Engineer: The target is a DUF1737 domain-containing protein from Verrucomicrobiota, possibly just one domain of it: MSTMVVIDYCIVSDDLPKVVAENVAAKIAEGWQPWGNLATSMCTGEDGTASTMVCQPMVKYTLSDWE

The starting design is a 94-residue minibinder: SEEEEEAEELAKGMSPEGLNLINKVLVENPAAAAFFPKGESRISVKTMNRMNFSVLMGSEKLFKKALKEVMPKASDKQVKKIFNAGKEYVKALQ

Folding the sequences together gives this model.
């Protein structure tokens, strides 16, 4: 019996949701899949400027035939 | 050796529980948000497993080593904030 296992992981991030969506689509074309939900967080730079960071985890699976 | 054993365990991939912990520690963790660059941050399964192990064992030192591979610009203060948030999540699961 084969199982799907995660062999690679990356996080696609940008301050614009549209850019994240475009980069996610590109990763899907490369064989990646989104994992979990899109996350949005507020961040503050050292100069006090506030910004939003949008993050989408991406994973790559493979089949694993164990014993 | 210890390094060879770790590599063999990591070759088996990452469990859904481990992915969820990483998600809570890094992605859904506001303390970490400031250190994600625009674009892509690649994190190896080995680094993820080390990070998860360090949170479960309560070792900030091991966590710092693993986190710096992902976020080299994070200060020691930020590493501590990220680590403590991860520990609180693990505690809440018990």

How does it sit?

Analyst: All structures and rankings here are computed, and no experiment backs them. Binder G39, S41 and I43 pair backbone to backbone with S13, I11 and Y9 along a target strand, and binder M14 pairs with target V6. The binder's second helix lies against target Y9, I11, W35 and P57. Salt bridges join binder K38, E40 and R42 to target D15, K27 and D8, respectively. Each step edits the parent, the top-ranked design at that point, and replaces it only by ranking better.

Engineer: Binder P37 sits in a loop, its backbone hydrogen-bonded to target S13. What does P37Q do?

Analyst: The ranking holds level, so the parent stays. Glutamine only grazes target S13 and M53, and the hydrogen bond goes, which suggests that bond contributes little.

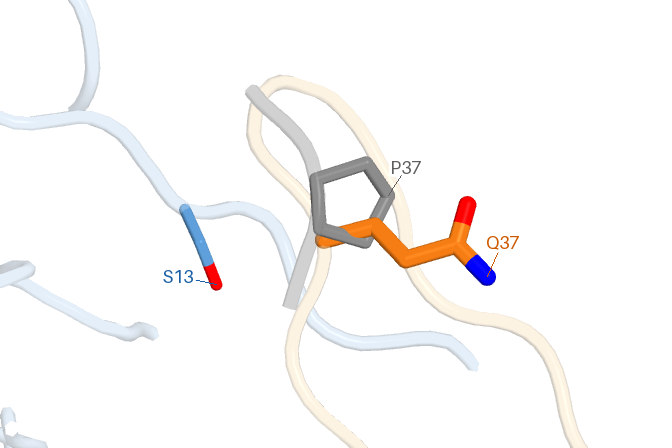
P37Q near target S13, with the old side chain gray, the new one orange and target residues blue. Each close-up shows one of several predicted models, with close polar atoms joined by dashes; the description keeps to bonds found in a majority of the models.

Engineer: What about L19W with E40L? Binder L19 rests against target V6, Y9 and W35, while E40 touches target C10 and forms the bridge to K27.

Analyst: That pair ranks far worse, with no reliable placement on the target. Tryptophan may crowd its site, and leucine cannot form a salt bridge, but this step doesn't separate the two effects.

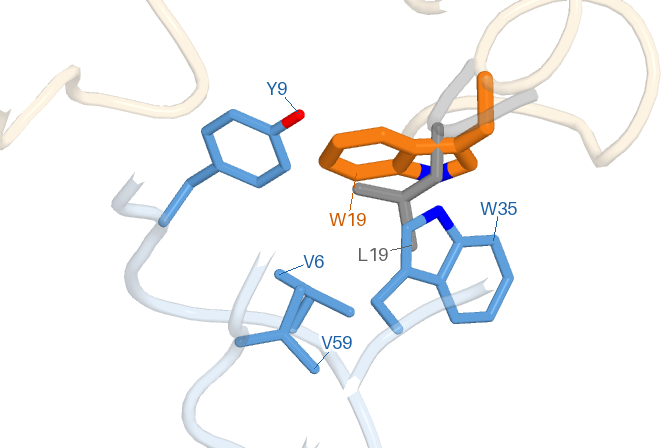
L19W with target V6, Y9, W35 and V59.

Engineer: Binder K12, in a loop, has no steady contact with the target. How does K12R fare?

Analyst: About the same as the parent. Arginine keeps the charge and just brushes target V5, apparently too lightly to matter.

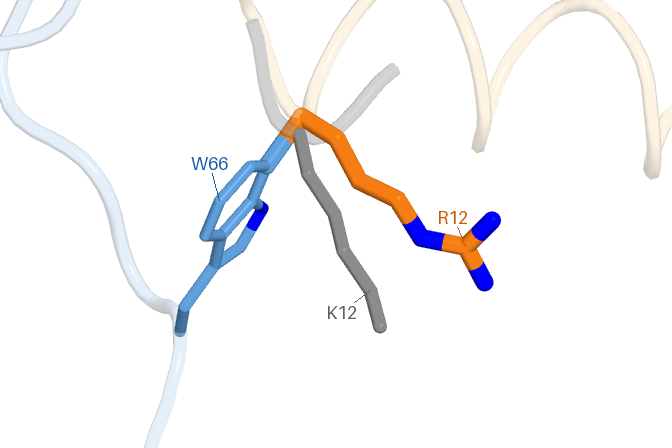
K12R with target W66.

Engineer: Take L19I and V27M, both in the second helix. Binder L19 meets target V6, Y9 and W35, and V27 meets target I11 and P57.

Analyst: They leave the ranking essentially unchanged. Isoleucine keeps leucine's partners, and methionine adds target A39 to valine's. Binder N20 and N23 gain hydrogen bonds to target W35 and Y9, while other contacts lapse. This surface seems to accept either set of nonpolar side chains.

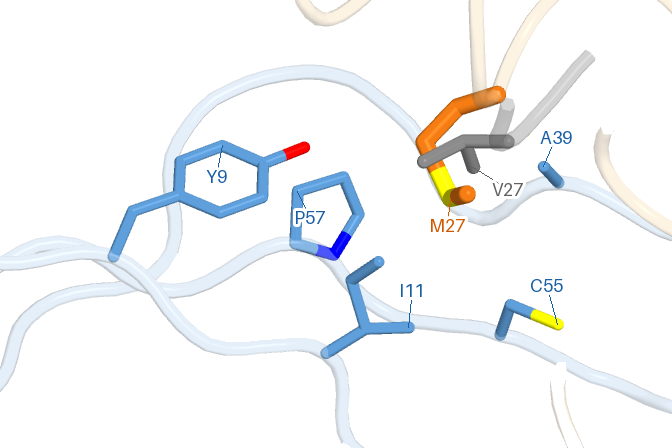
V27M among target Y9, I11, A39, C55 and P57.

Engineer: And A11I with I43T? Binder A11 has no steady target partner, while I43 meets target Y9 through both backbone and side chain.

Analyst: The design ranks worse. I11 of the binder finds no steady partner either. T43 keeps the backbone bond but no longer nestles against the tyrosine. Losing nonpolar cover on that ring is the likely cost, though A11I could contribute.

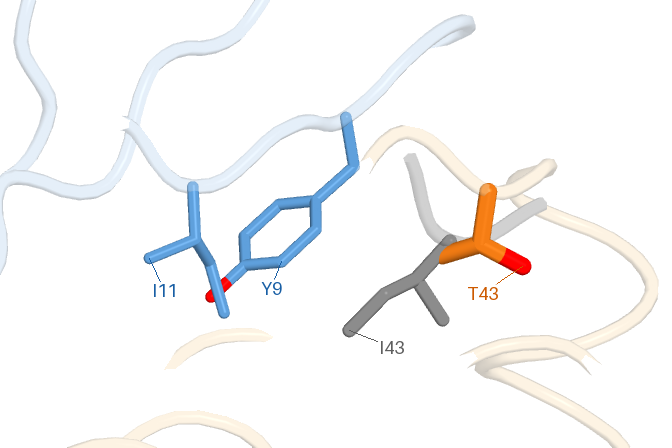
I43T beside target Y9 and I11.

Engineer: Binder N20 skims target W35, and V45 leans on target I7. What comes of N20Y with V45F?

Analyst: There is no real movement in rank. Y20 settles against target W35, and F45 spreads over target V6, I7 and D8. Both rings find room, but the extra contact brings no evident benefit.

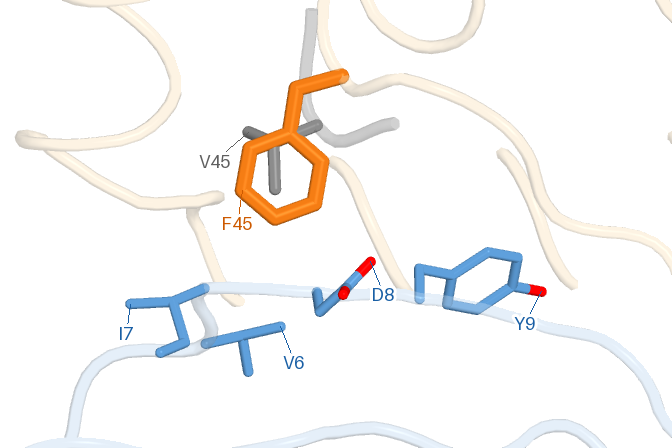
V45F alongside target V6, I7, D8 and Y9.

Engineer: What does E40F do alone? That is the binder glutamate touching target C10 and paired with K27.

Analyst: It ranks far worse, and the complex has no dependable predicted arrangement. A neutral ring cannot balance the lysine's charge, so the salt bridge probably matters. Losing it could also explain the earlier result with E40L.

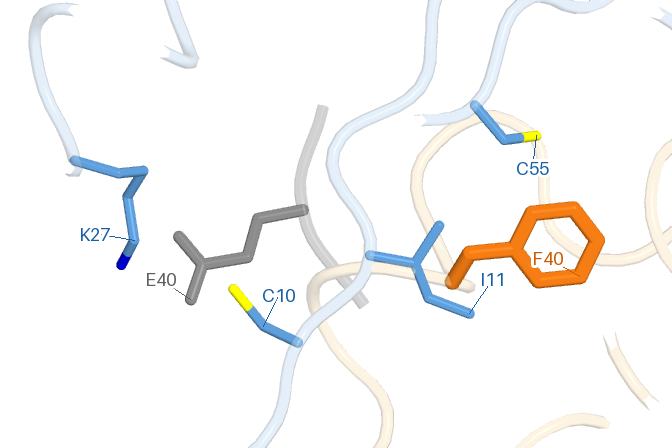
E40F laid onto the parent's pose, with target C10, I11, K27 and C55.

Engineer: Consider G13P with L19A. Binder G13 lightly touches target V6 from a loop, and L19 lies against target V6, Y9 and W35.

Analyst: This design ranks better and becomes the parent, carrying both edits forward. P13 rests on target V5, and A19 retains only W35. Nearby, binder P16 gains contact with target M4 and W35, and N20 hydrogen-bonds to W35. Proline may steady the loop while alanine lets the helix settle differently, but neither edit can be credited alone.

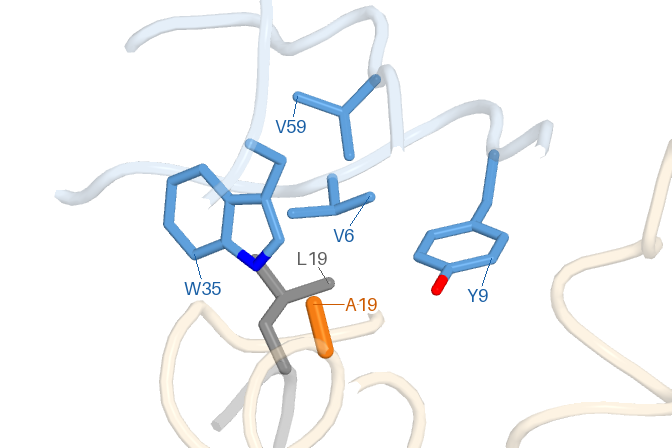
L19A with target V6, Y9, W35 and V59.

Engineer: Binder S41 makes a backbone hydrogen bond with target I11. What happens with S41V?

Analyst: It ranks level with the parent. Valine keeps that bond, though binder P37 loses its bond to target S13. The pairing runs through the main chain, which probably explains why either side chain serves.

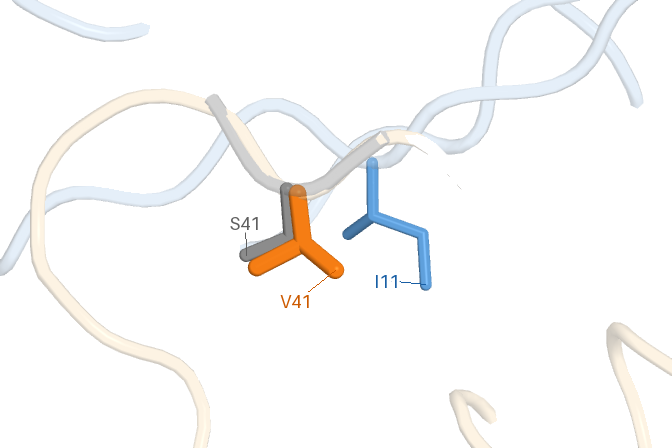
S41V next to target I11.

Engineer: In this parent, binder F36 reaches from its loop to target I11. How about F36M?

Analyst: The design ranks far better, and M36 joins the parent. Methionine contacts target I11, S13 and C55. Binder L26 now reaches target I11, and A34 meets target S41 and M42, while binder R42 gives up some packing. A flexible nonpolar chain probably fits this strand surface more closely than a rigid ring, letting its neighbors settle too.

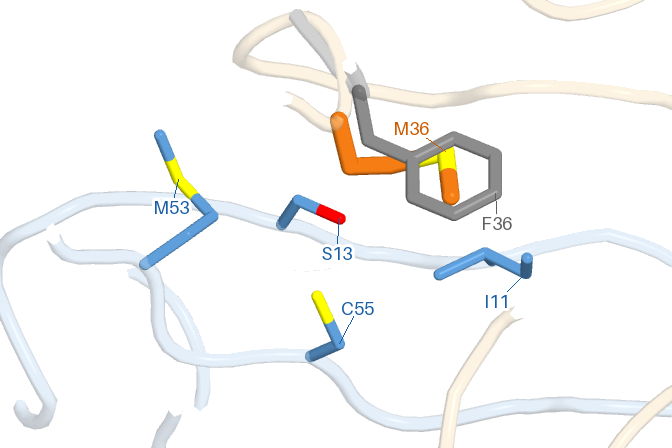
F36M among target I11, S13, M53 and C55.

Engineer: Suppose S41G comes with R42K. Binder S41 pairs with the backbone of target I11, and R42 forms the salt bridge to target D8.

Analyst: Together they rank far worse. Both interactions survive, and lysine even adds target C10 and W32, so the local contacts don't explain it. Farther off, binder F35 loses target T44, and K77 loses target E46. Glycine may loosen the strand, but the lysine could also be responsible.

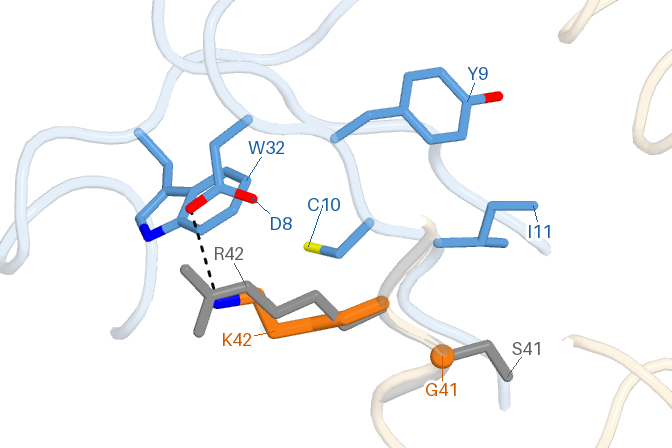
S41G and R42K with target D8, Y9, C10, I11 and W32.

Engineer: What about G39Y and M48E? Binder G39 bonds to the backbone of target S13, and M48 lies against target Y9.

Analyst: The result is far worse than the parent, with no trustworthy binding geometry predicted. Tyrosine may disfavor a loop shape that glycine allows, and glutamate puts charge where a nonpolar chain covered a ring. Either could be enough.

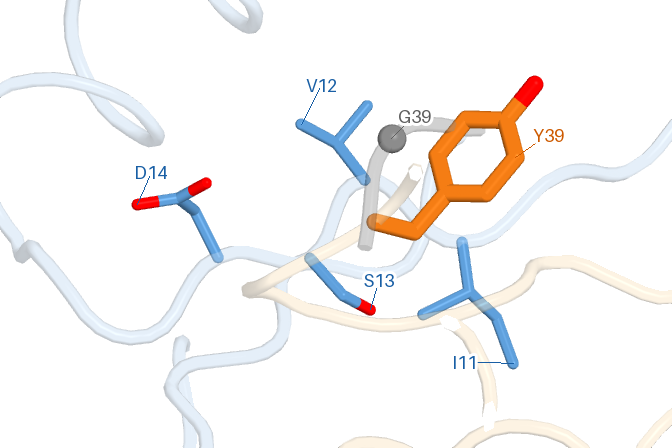
G39Y laid onto the parent's pose, with target I11, V12, S13 and D14.

Engineer: Binder E40 touches target C10 and bridges to K27, and R42 bridges to target D8. How do E40Y and R42A fare?

Analyst: They rank far worse. Y40 lies against target K27 without pairing charges, and A42 only grazes target Y9 and C10. Binder A34 and F35 lose contacts too. Removing both bridges is the likely cause, consistent with the other edits at position 40, though R42A's share is unknown.

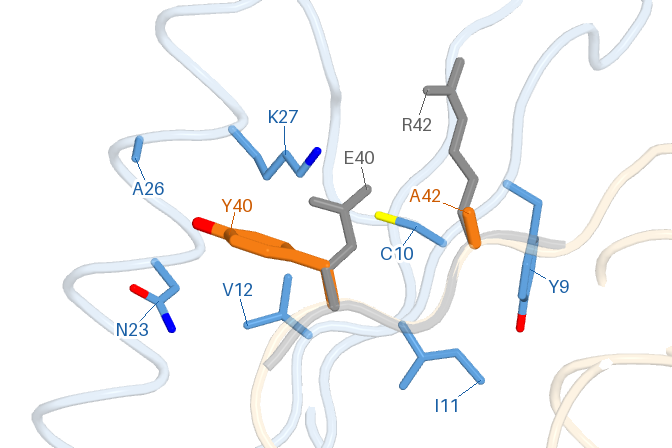
E40Y and R42A with target residues including Y9, C10 and K27.

Engineer: Take P30F with K38L. Binder P30 skims target S41, M42 and C43, while K38 touches target M53 and forms a salt bridge with D15.

Analyst: This combination comes out far worse. F30 rests on target S41, and L38 meets target D14 and M53 without the bridge. Binder A34 loses target S41, M42 and its backbone bond to S51. The missing charge may hurt, as may a ring displacing the third helix.

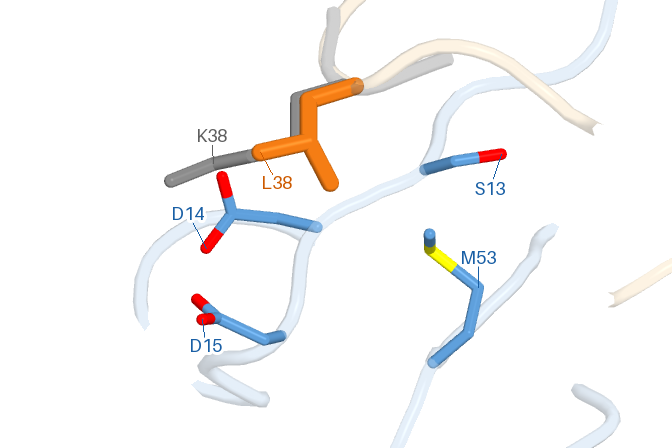
K38L with target S13, D14, D15 and M53.

Engineer: And K38R alone, at that same binder lysine between target D15 and M53?

Analyst: It ranks worse. Arginine keeps the bridge to D15 but leaves M53, and binder A34 sheds the same contacts as in the previous step. Charge alone therefore seems insufficient. Lysine may be the shape that serves both target residues while keeping A34 seated.

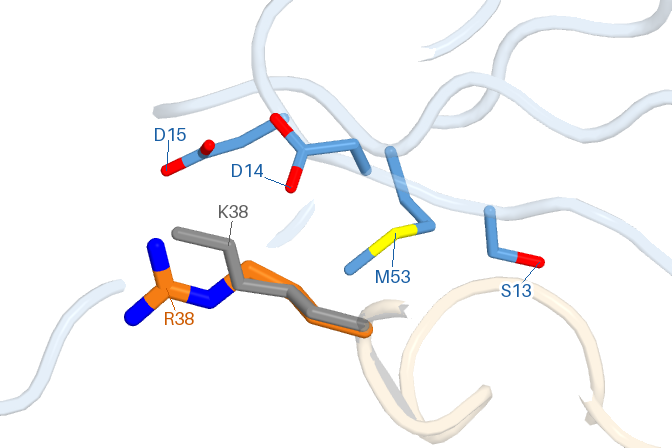
K38R with target S13, D14, D15 and M53.

Engineer: What of V27G with A34L? Binder V27 touches target I11 and P57. A34 sits against target S41, M42 and C43, with a backbone bond to S51.

Analyst: The ranking is far worse. G27 makes only glancing contacts. L34 touches target C43 and S51 but loses the hydrogen bond, and binder F35 comes away from target C43 and T44. Glycine probably leaves a gap and weakens its helix, while leucine may be too large for alanine's spot.

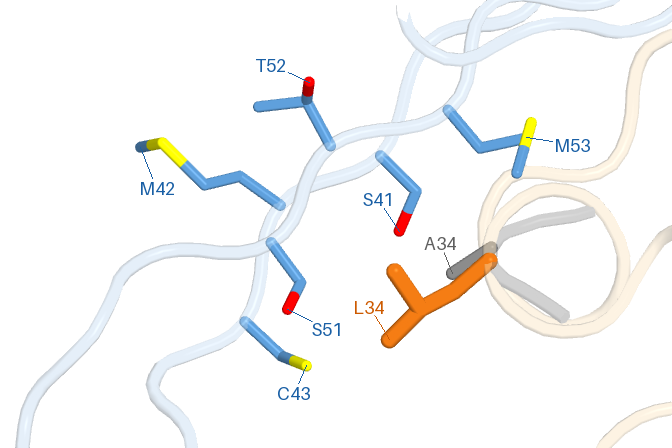
A34L with target S41, M42, C43, S51, T52 and M53.

Engineer: How about M14L with A34I? Binder M14 touches target V6 and pairs with its backbone, and A34 has those contacts with target S41 to C43 and S51.

Analyst: Against the parent, that is far worse. L14 keeps methionine's interactions. I34 meets target M42, C43, S51 and T52 without the hydrogen bond, and binder F35 loses target C43, T44 and G45. Both larger residues at position 34 coincide with F35 losing its hold, which suggests crowding, although neither appears alone.

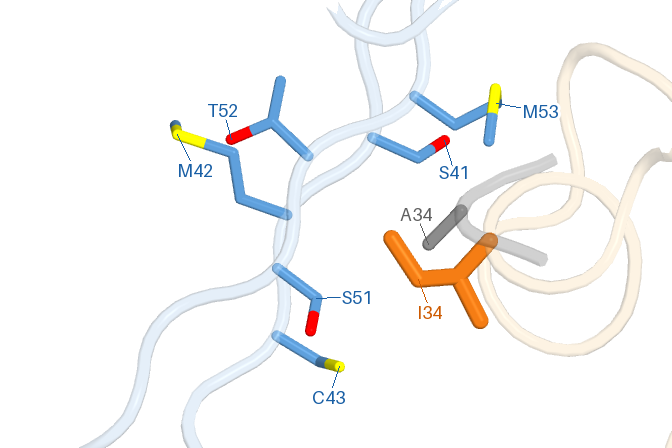
A34I with target S41, M42, C43, S51, T52 and M53.

Engineer: Which design ranks best overall?

Analyst: The one carrying G13P, L19A and F36M, which ranks far better than the start and has a confidently predicted interface: SEEEEEAEELAKPMSPEGANLINKVLVENPAAAAFMPKGESRISVKTMNRMNFSVLMGSEKLFKKALKEVMPKASDKQVKKIFNAGKEYVKALQ

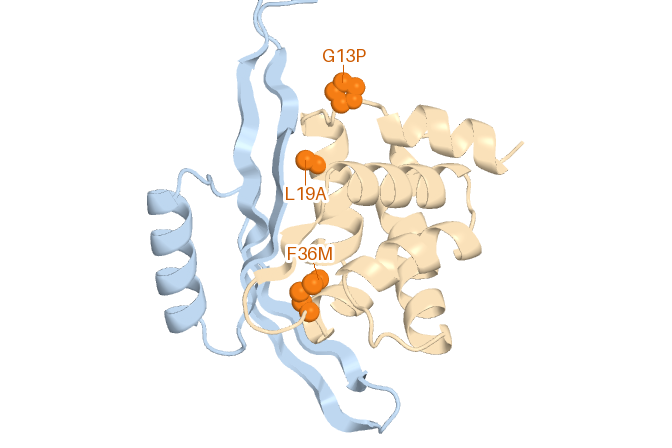
The whole final complex, with the target pale blue, the binder pale orange and the side chains that differ from the start as orange spheres.

Engineer: What does this target want from a binder?

Analyst: The predictions favor backbone pairing from binder M14, G39, S41 and I43 to target V6, S13, I11 and Y9, backed by matched charges. The evidence is clearest for glutamate at binder position 40, facing target K27, and for lysine over arginine at 38, facing target D15. R42 opposite target D8 looks worth keeping, though it changes only in paired edits.

They also favor fitted nonpolar side chains: methionine at binder position 36 against target I11 and C55, I43 and M48 over target Y9, and valine or methionine at 27. Proline at 13 and alanine at 19 are favored as a pair. A small residue at 34 appears to keep F35 against target C43 to G45, while positions 12, 20, 37 and 45 tolerate the changes seen.

The clearest thing to avoid is a hydrophobic replacement for E40. Paired edits also caution against bulk at 19, 34 or 39, glycine at 27 or 41, and polar replacements for I43 or M48.